# Reading a nanobody interface, one substitution at a time

The target is the toxin component of a Fic family toxin-antitoxin system from Streptomyces, possibly a single domain of it: MDLTIDLPWLLELARTQLGDPDVTDWGALEAARARHCFRVMDGLIYDQPHHRAAALFHSLCRVPALEHSNALFGITVAAGYLHASGRTARFTAKEAADLAEQVTAGDVDIRALADTLKEWTERA

The starting nanobody, numbered sequentially along its chain, is: DVQLQASGGGSVQAGGSLRLSCVASQNVLSFISIGWYRQVPGSQRERVALIFLSLIIYAGSVEGRFTISRDNAKNSIYLQMNNLKPEDSAVYYCRAFKLSAYWGQGTQVTVSS

The two are predicted to dock like this:
């Protein structure tokens, strides 16, 4: 089953995990939500859970929606999404921080990000 | 379709201990977060303790005194409450989140001086 999430879901994670930062760009939130579940013709563009998690992660880091903690928001959302999809990612705090910084800097495209997230779901 | 049943409340004197239990109708590992909130009449519910994936978060007022834990075999989480104070008196609720939030019914904790 292809899981898709909504704005209340994103706000729940921001509220409970990031100290409820103000939303400074609602369009950025909606763009991330719309991107991960975008459909053309017969299906989702991001047709695997790790592709959809990457779409969320990439958008939230590259286009800040919150007054602070946007890098942490991206990885928090991706990890929550993968877990809810039955594909828990395993990573250290340093790995998460390093990846989120690289995405924020524009050093990692969405394809490379998806590959990394997939690898993290395959760890023992 | 998710049911949460909280229990273990009661009356104790200040300095005492209680252990709350919450039984879920599905595997507690399947939730993104699961934990405990409390409410005093006339106030909003406040977060007491939360398990988010593998991270445990406590309210500052209970840190060091309360311990949240889970037992996957029994689909349960627990809140061990030590060194209870009168200000800990409240109705305690368990809450889980995956696609939406689910609340259990409350269990009353009363701490007398």

Every structure and effect below is a computed prediction, with no experimental confirmation.

## 1. F97P

In a word, the prediction for F97P is worse, and by a lot. In the starting design, our reference for comparison, the binder's F97 in CDR3 packs against the target's W9 and E12. The mutant yields no reliable bound structure. Proline removes the aromatic ring and constrains the backbone, and either could be responsible. We keep the reference.

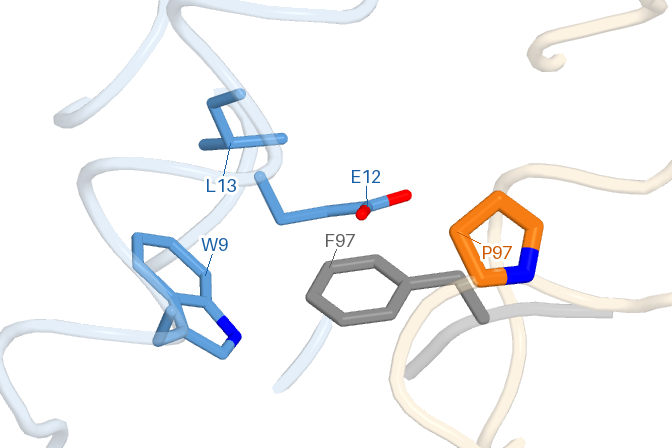
F97P, laid onto the reference pose near target W9, E12 and L13, with the old side chain gray, the new one orange and target residues blue. Dashes in these pictures mark polar contacts in a single prediction; the text follows the consensus of the predictions, so the two can differ.

## 2. F52E

Let's talk about F52E. It is predicted to hurt binding badly. The binder's F52, in CDR2, rests against target L13, Q17 and T76, an uncharged patch. With glutamate, the complex cannot be modelled with confidence. A carboxylate would probably give up water here without finding a compensating charge, so F52 stays.

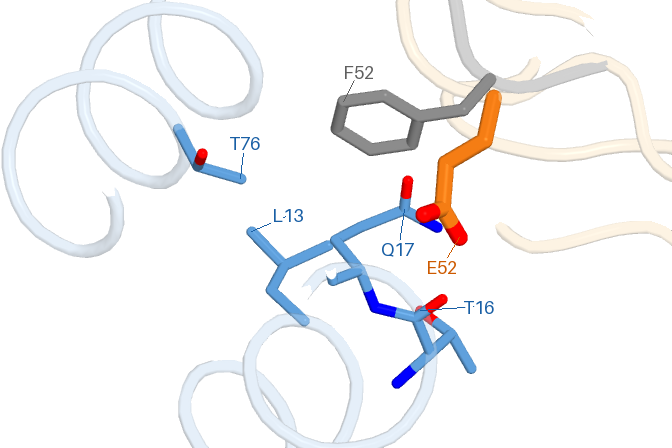
F52E, overlaid on the reference pose beside target L13, T16, Q17 and T76.

## 3. F97K

The F97K mutant's predicted grip on the target is far looser than the reference's. Lysine could in principle pair with the target's E12, but no dependable pose emerges. A flexible, charged chain seems a poor replacement for a flat ring against target W9. The substitution is dropped.

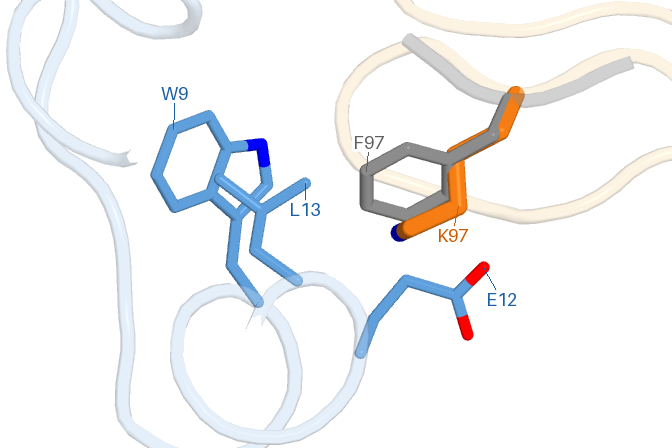
F97K, placed on the reference pose with target W9, E12 and L13.

## 4. L53F

Once L53F is made, the binder is expected to hold the target much more loosely. The binder's L53, in CDR2, packs against target A79 and H83. Phenylalanine keeps the position hydrophobic, yet leaves the binding pose uncertain. The ring may be too large or too rigid for this spot, and we retain leucine.

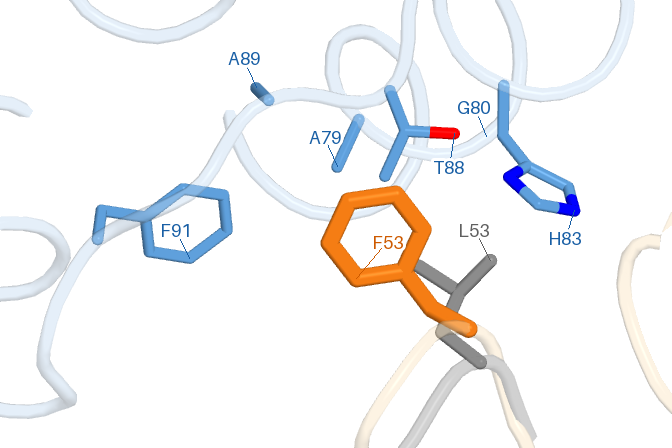
L53F, with target residues including A79, G80, H83 and T88.

## 5. F97V

Summed up briefly, F97V is predicted to be much worse. Valine is nonpolar and lacks proline's backbone constraint, but again there is no trustworthy complex. Proline, lysine and valine all lack the ring that the binder's F97 lays against target W9 and E12, which suggests that this broad surface matters. The reference stands.

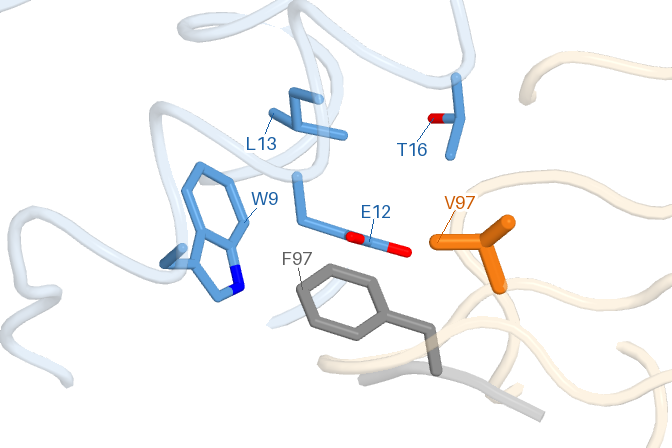
V97 of the F97V mutant, near target W9, E12, L13 and T16.

## 6. I32P

Consider I32P. It sharply weakens predicted binding. The binder's I32, in CDR1, fits against target W9, G80 and A84. Glycine and alanine have so little side chain that a nonpolar group can come close to their helix. Proline probably fills this space poorly and may distort the loop. The mutant has no convincing pose and is set aside.

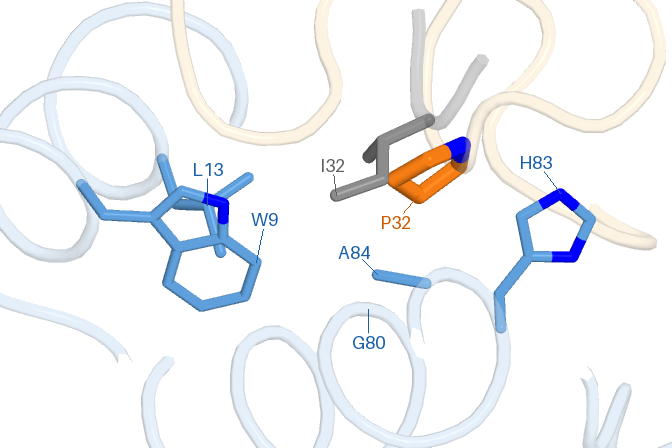
I32P, among target W9, L13, G80, H83 and A84.

## 7. F31A

With F31A, the modelled hold on the target is far weaker than before, and the pose becomes unreliable. The binder's F31, in CDR1, makes a backbone hydrogen bond to target H83. Alanine has the same backbone, so that contact does not explain the result. Perhaps the ring supports the shape of the loop. We keep F31.

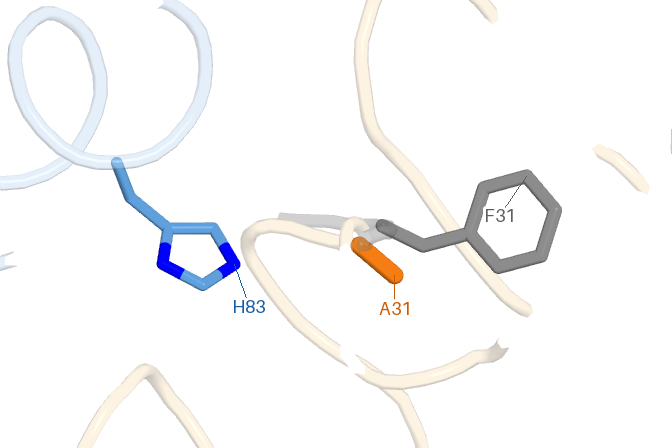
F31A, shown with target H83.

## 8. I32L

After I32L, the binder is predicted to grip much less tightly than the reference. Leucine has the same atoms as isoleucine, but branches one carbon farther from the backbone. Even this small change leaves no credible bound structure. The fit against target W9, G80 and A84 appears to depend on shape as well as hydrophobicity, so I32 remains.

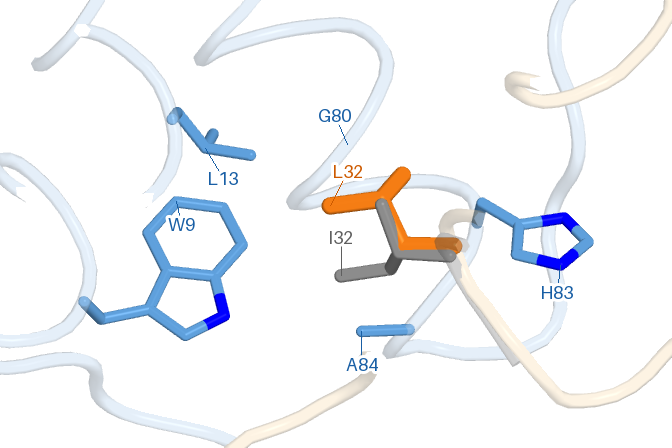
I32L, surrounded by target W9, L13, G80, H83 and A84.

## 9. F52D

The short verdict on F52D is far worse, as computed. Aspartate, like glutamate, replaces the binder's ring at target L13, Q17 and T76 with a negative charge, and no firm pose results. Two acids cannot tell us whether the lost packing or the added charge matters more. The reference is unchanged.

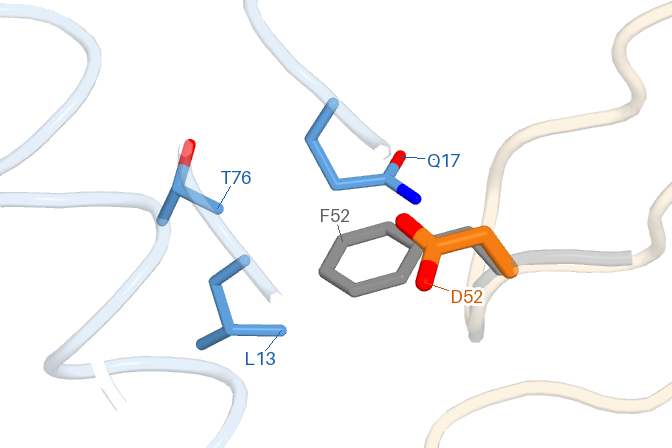
F52D, superimposed on the reference pose next to target L13, Q17 and T76.

## 10. L53I

Now take L53I. It helps predicted binding. The binder's I53 packs against target A79 and H83, just as leucine does, so the contacts alone do not account for the gain. Branching nearer the backbone may give a closer fit or steady CDR2. Together with L53F, this suggests a preference for a compact aliphatic side chain. This mutant becomes the reference.

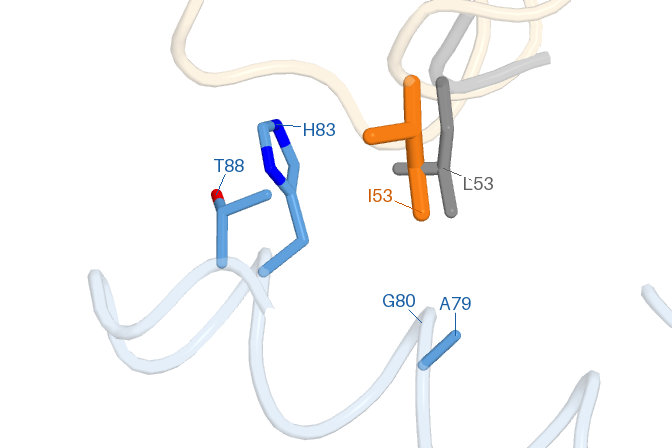
L53I, alongside target A79, G80, H83 and T88.

## 11. K98R

The K98R mutant's predicted grip is tighter than that of the L53I reference. The binder's K98, in CDR3, makes a backbone hydrogen bond to target W9 and packs against target A84. Arginine keeps both and adds a hydrogen bond to the backbone of A84. Elsewhere, the binder's F52 picks up packing against target L13, a contact also seen in the starting design.

Arginine retains the positive charge while offering more reach and more hydrogen bond donors, which plausibly explains the gain. The reference now carries L53I+K98R.

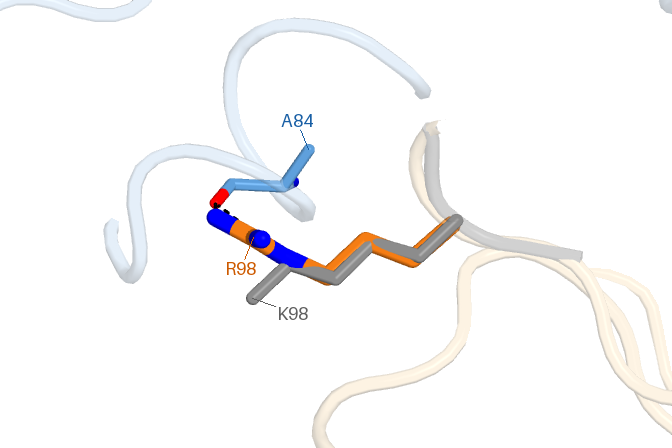
K98R, next to target A84.

## 12. L99H

With L99H in place, the binder is expected to hold on far more loosely than the reference. The binder's L99, in CDR3, packs against L3 in a target loop. Histidine still touches L3, and the binder's F97 even gains contact with target L13, so no lost contact explains the drop. A polar ring may simply be a poorer partner for leucine. We keep L99.

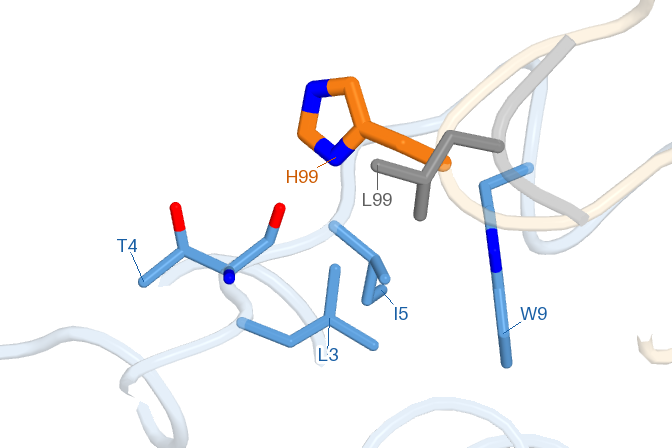
L99H, near target L3, T4, I5 and W9.

## 13. I32F

Put simply, I32F is predicted to be much worse. Phenylalanine brings a bulky ring to the place where the binder's isoleucine meets target W9, G80 and A84, and the complex no longer settles into a reliable pose. Crowding is a likely cause, consistent with the sensitivity to shape seen with proline and leucine. The substitution is not kept.

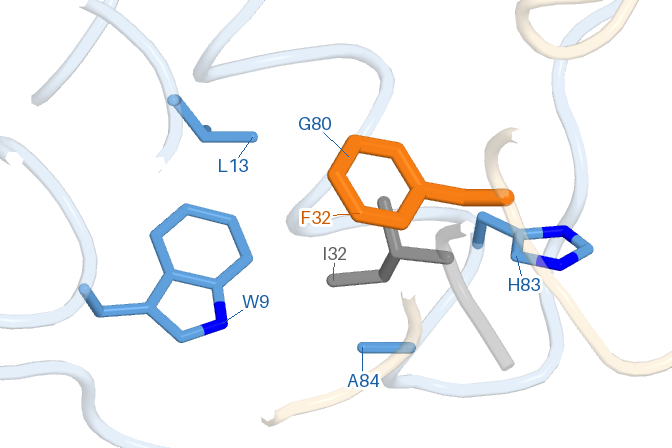
I32F, with target W9, L13, G80, H83 and A84.

## 14. R98E

Let's turn to R98E. It greatly harms predicted binding. The binder's backbone hydrogen bond to target W9 survives, but both the packing and the hydrogen bond at target A84 disappear. Target L13 also gains contact with the binder's F97 and loses it with F52.

Glutamate is shorter than lysine or arginine, and its carboxylate cannot donate a hydrogen bond to a backbone carbonyl. The order of the three residues suggests that this site favors a long, positively charged donor. R98 stays.

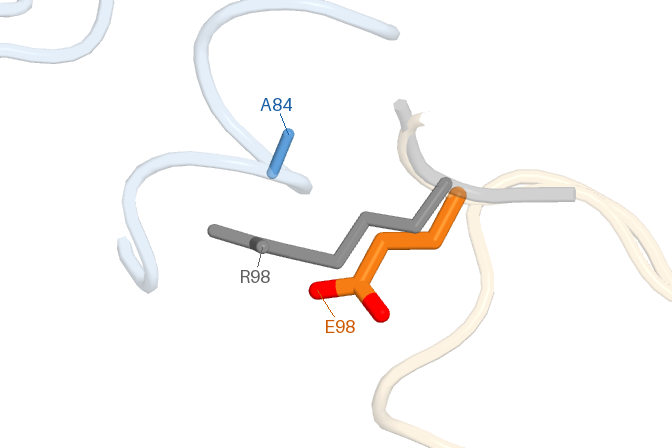
R98E, beside target A84.

## 15. I32K

The I32K mutant's computed grip is much looser than the reference's, with no dependable pose. Lysine would bring a charge to the largely nonpolar surface of target W9, G80 and A84. Like proline, leucine and phenylalanine, it also lacks isoleucine's shape, which is probably the common problem. The reference holds.

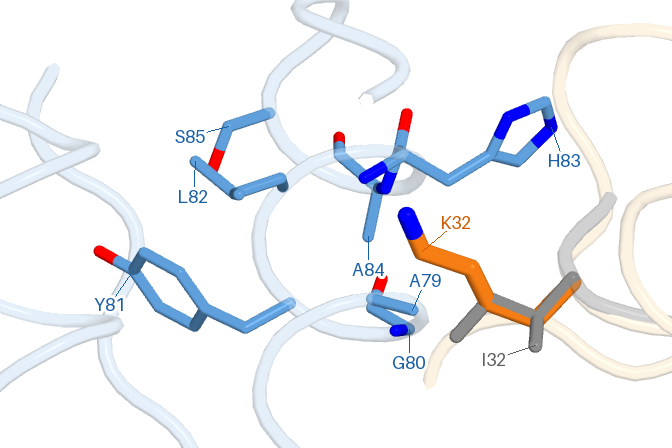
I32K, laid onto the reference pose along target residues A79 to S85.

## 16. L50S

Once L50S is made, the binder is predicted to grip more tightly than the reference. The binder's L50, in CDR2, only grazes target Q17, and serine makes no persistent contact with the target. No new interaction explains the improvement. A small polar residue may suit the edge of the interface better, or give its neighbors room to settle. We carry L50S forward.

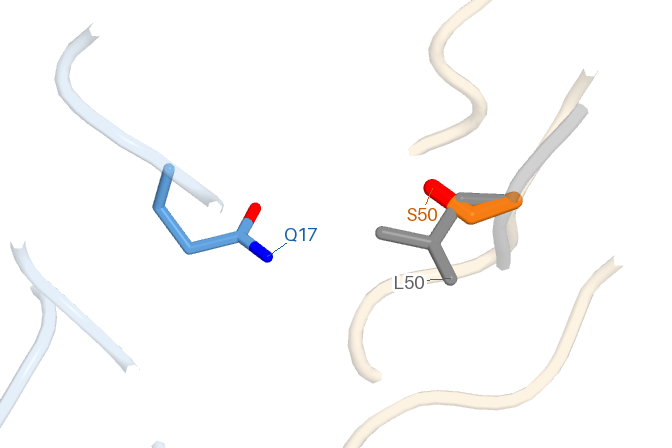
L50S, with target Q17.

## The resulting design

The best design overall is L50S+L53I+K98R, predicted to bind far better than the starting nanobody and with a confidently modelled interface.

Its sequence is: DVQLQASGGGSVQAGGSLRLSCVASQNVLSFISIGWYRQVPGSQRERVASIFISLIIYAGSVEGRFTISRDNAKNSIYLQMNNLKPEDSAVYYCRAFRLSAYWGQGTQVTVSS

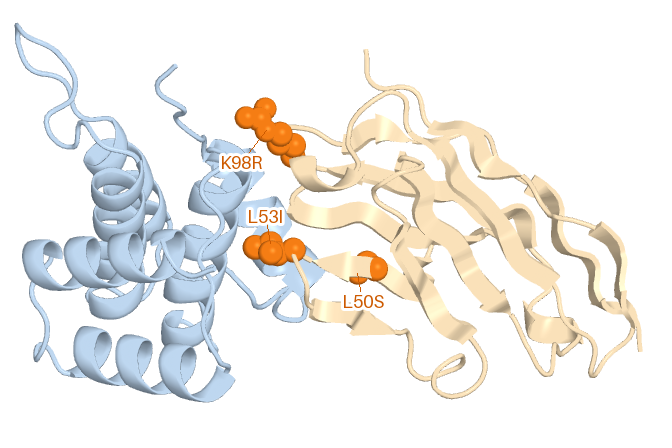
The whole final complex, with the target pale blue, the binder pale orange and the side chains that differ from the start as orange spheres.

## What this target wants from a binder

The predictions favor closely fitted nonpolar side chains against the target's helices. Binder position 32 prefers isoleucine, which in the final design touches target W9, L13, G80, H83 and A84. Phenylalanine is favored at binder position 97, against target W9 and E12, and at 52, against target L13, Q17 and T76, although only acids were compared there. Isoleucine does best at binder position 53, on target A79 and H83, and leucine beats histidine at 99, on target L3.

Among the polar contacts, the predictions favor arginine at binder position 98, where it reaches the backbone of target A84. The binder's L29 and F31 use their backbones to hydrogen bond with target H83, and the F31 ring is also worth keeping. The binder's R47 bonds to the backbone of target T16, while its R95 forms a salt bridge with target E12 despite lying near the like-charged R15. Positions 29, 47 and 95 are untested, so their importance is unknown. At peripheral position 50, serine is preferred to leucine.

The predictions argue against acids at binder positions 52 and 98, lysine or proline at 32 and 97, added aromatic bulk at 32 and 53, and trimming away the rings at 31 and 97. Even similar residues need checking at each site: isoleucine is favored over leucine at both 32 and 53, but leucine is tolerated at 53 and severely weakens predicted binding at 32.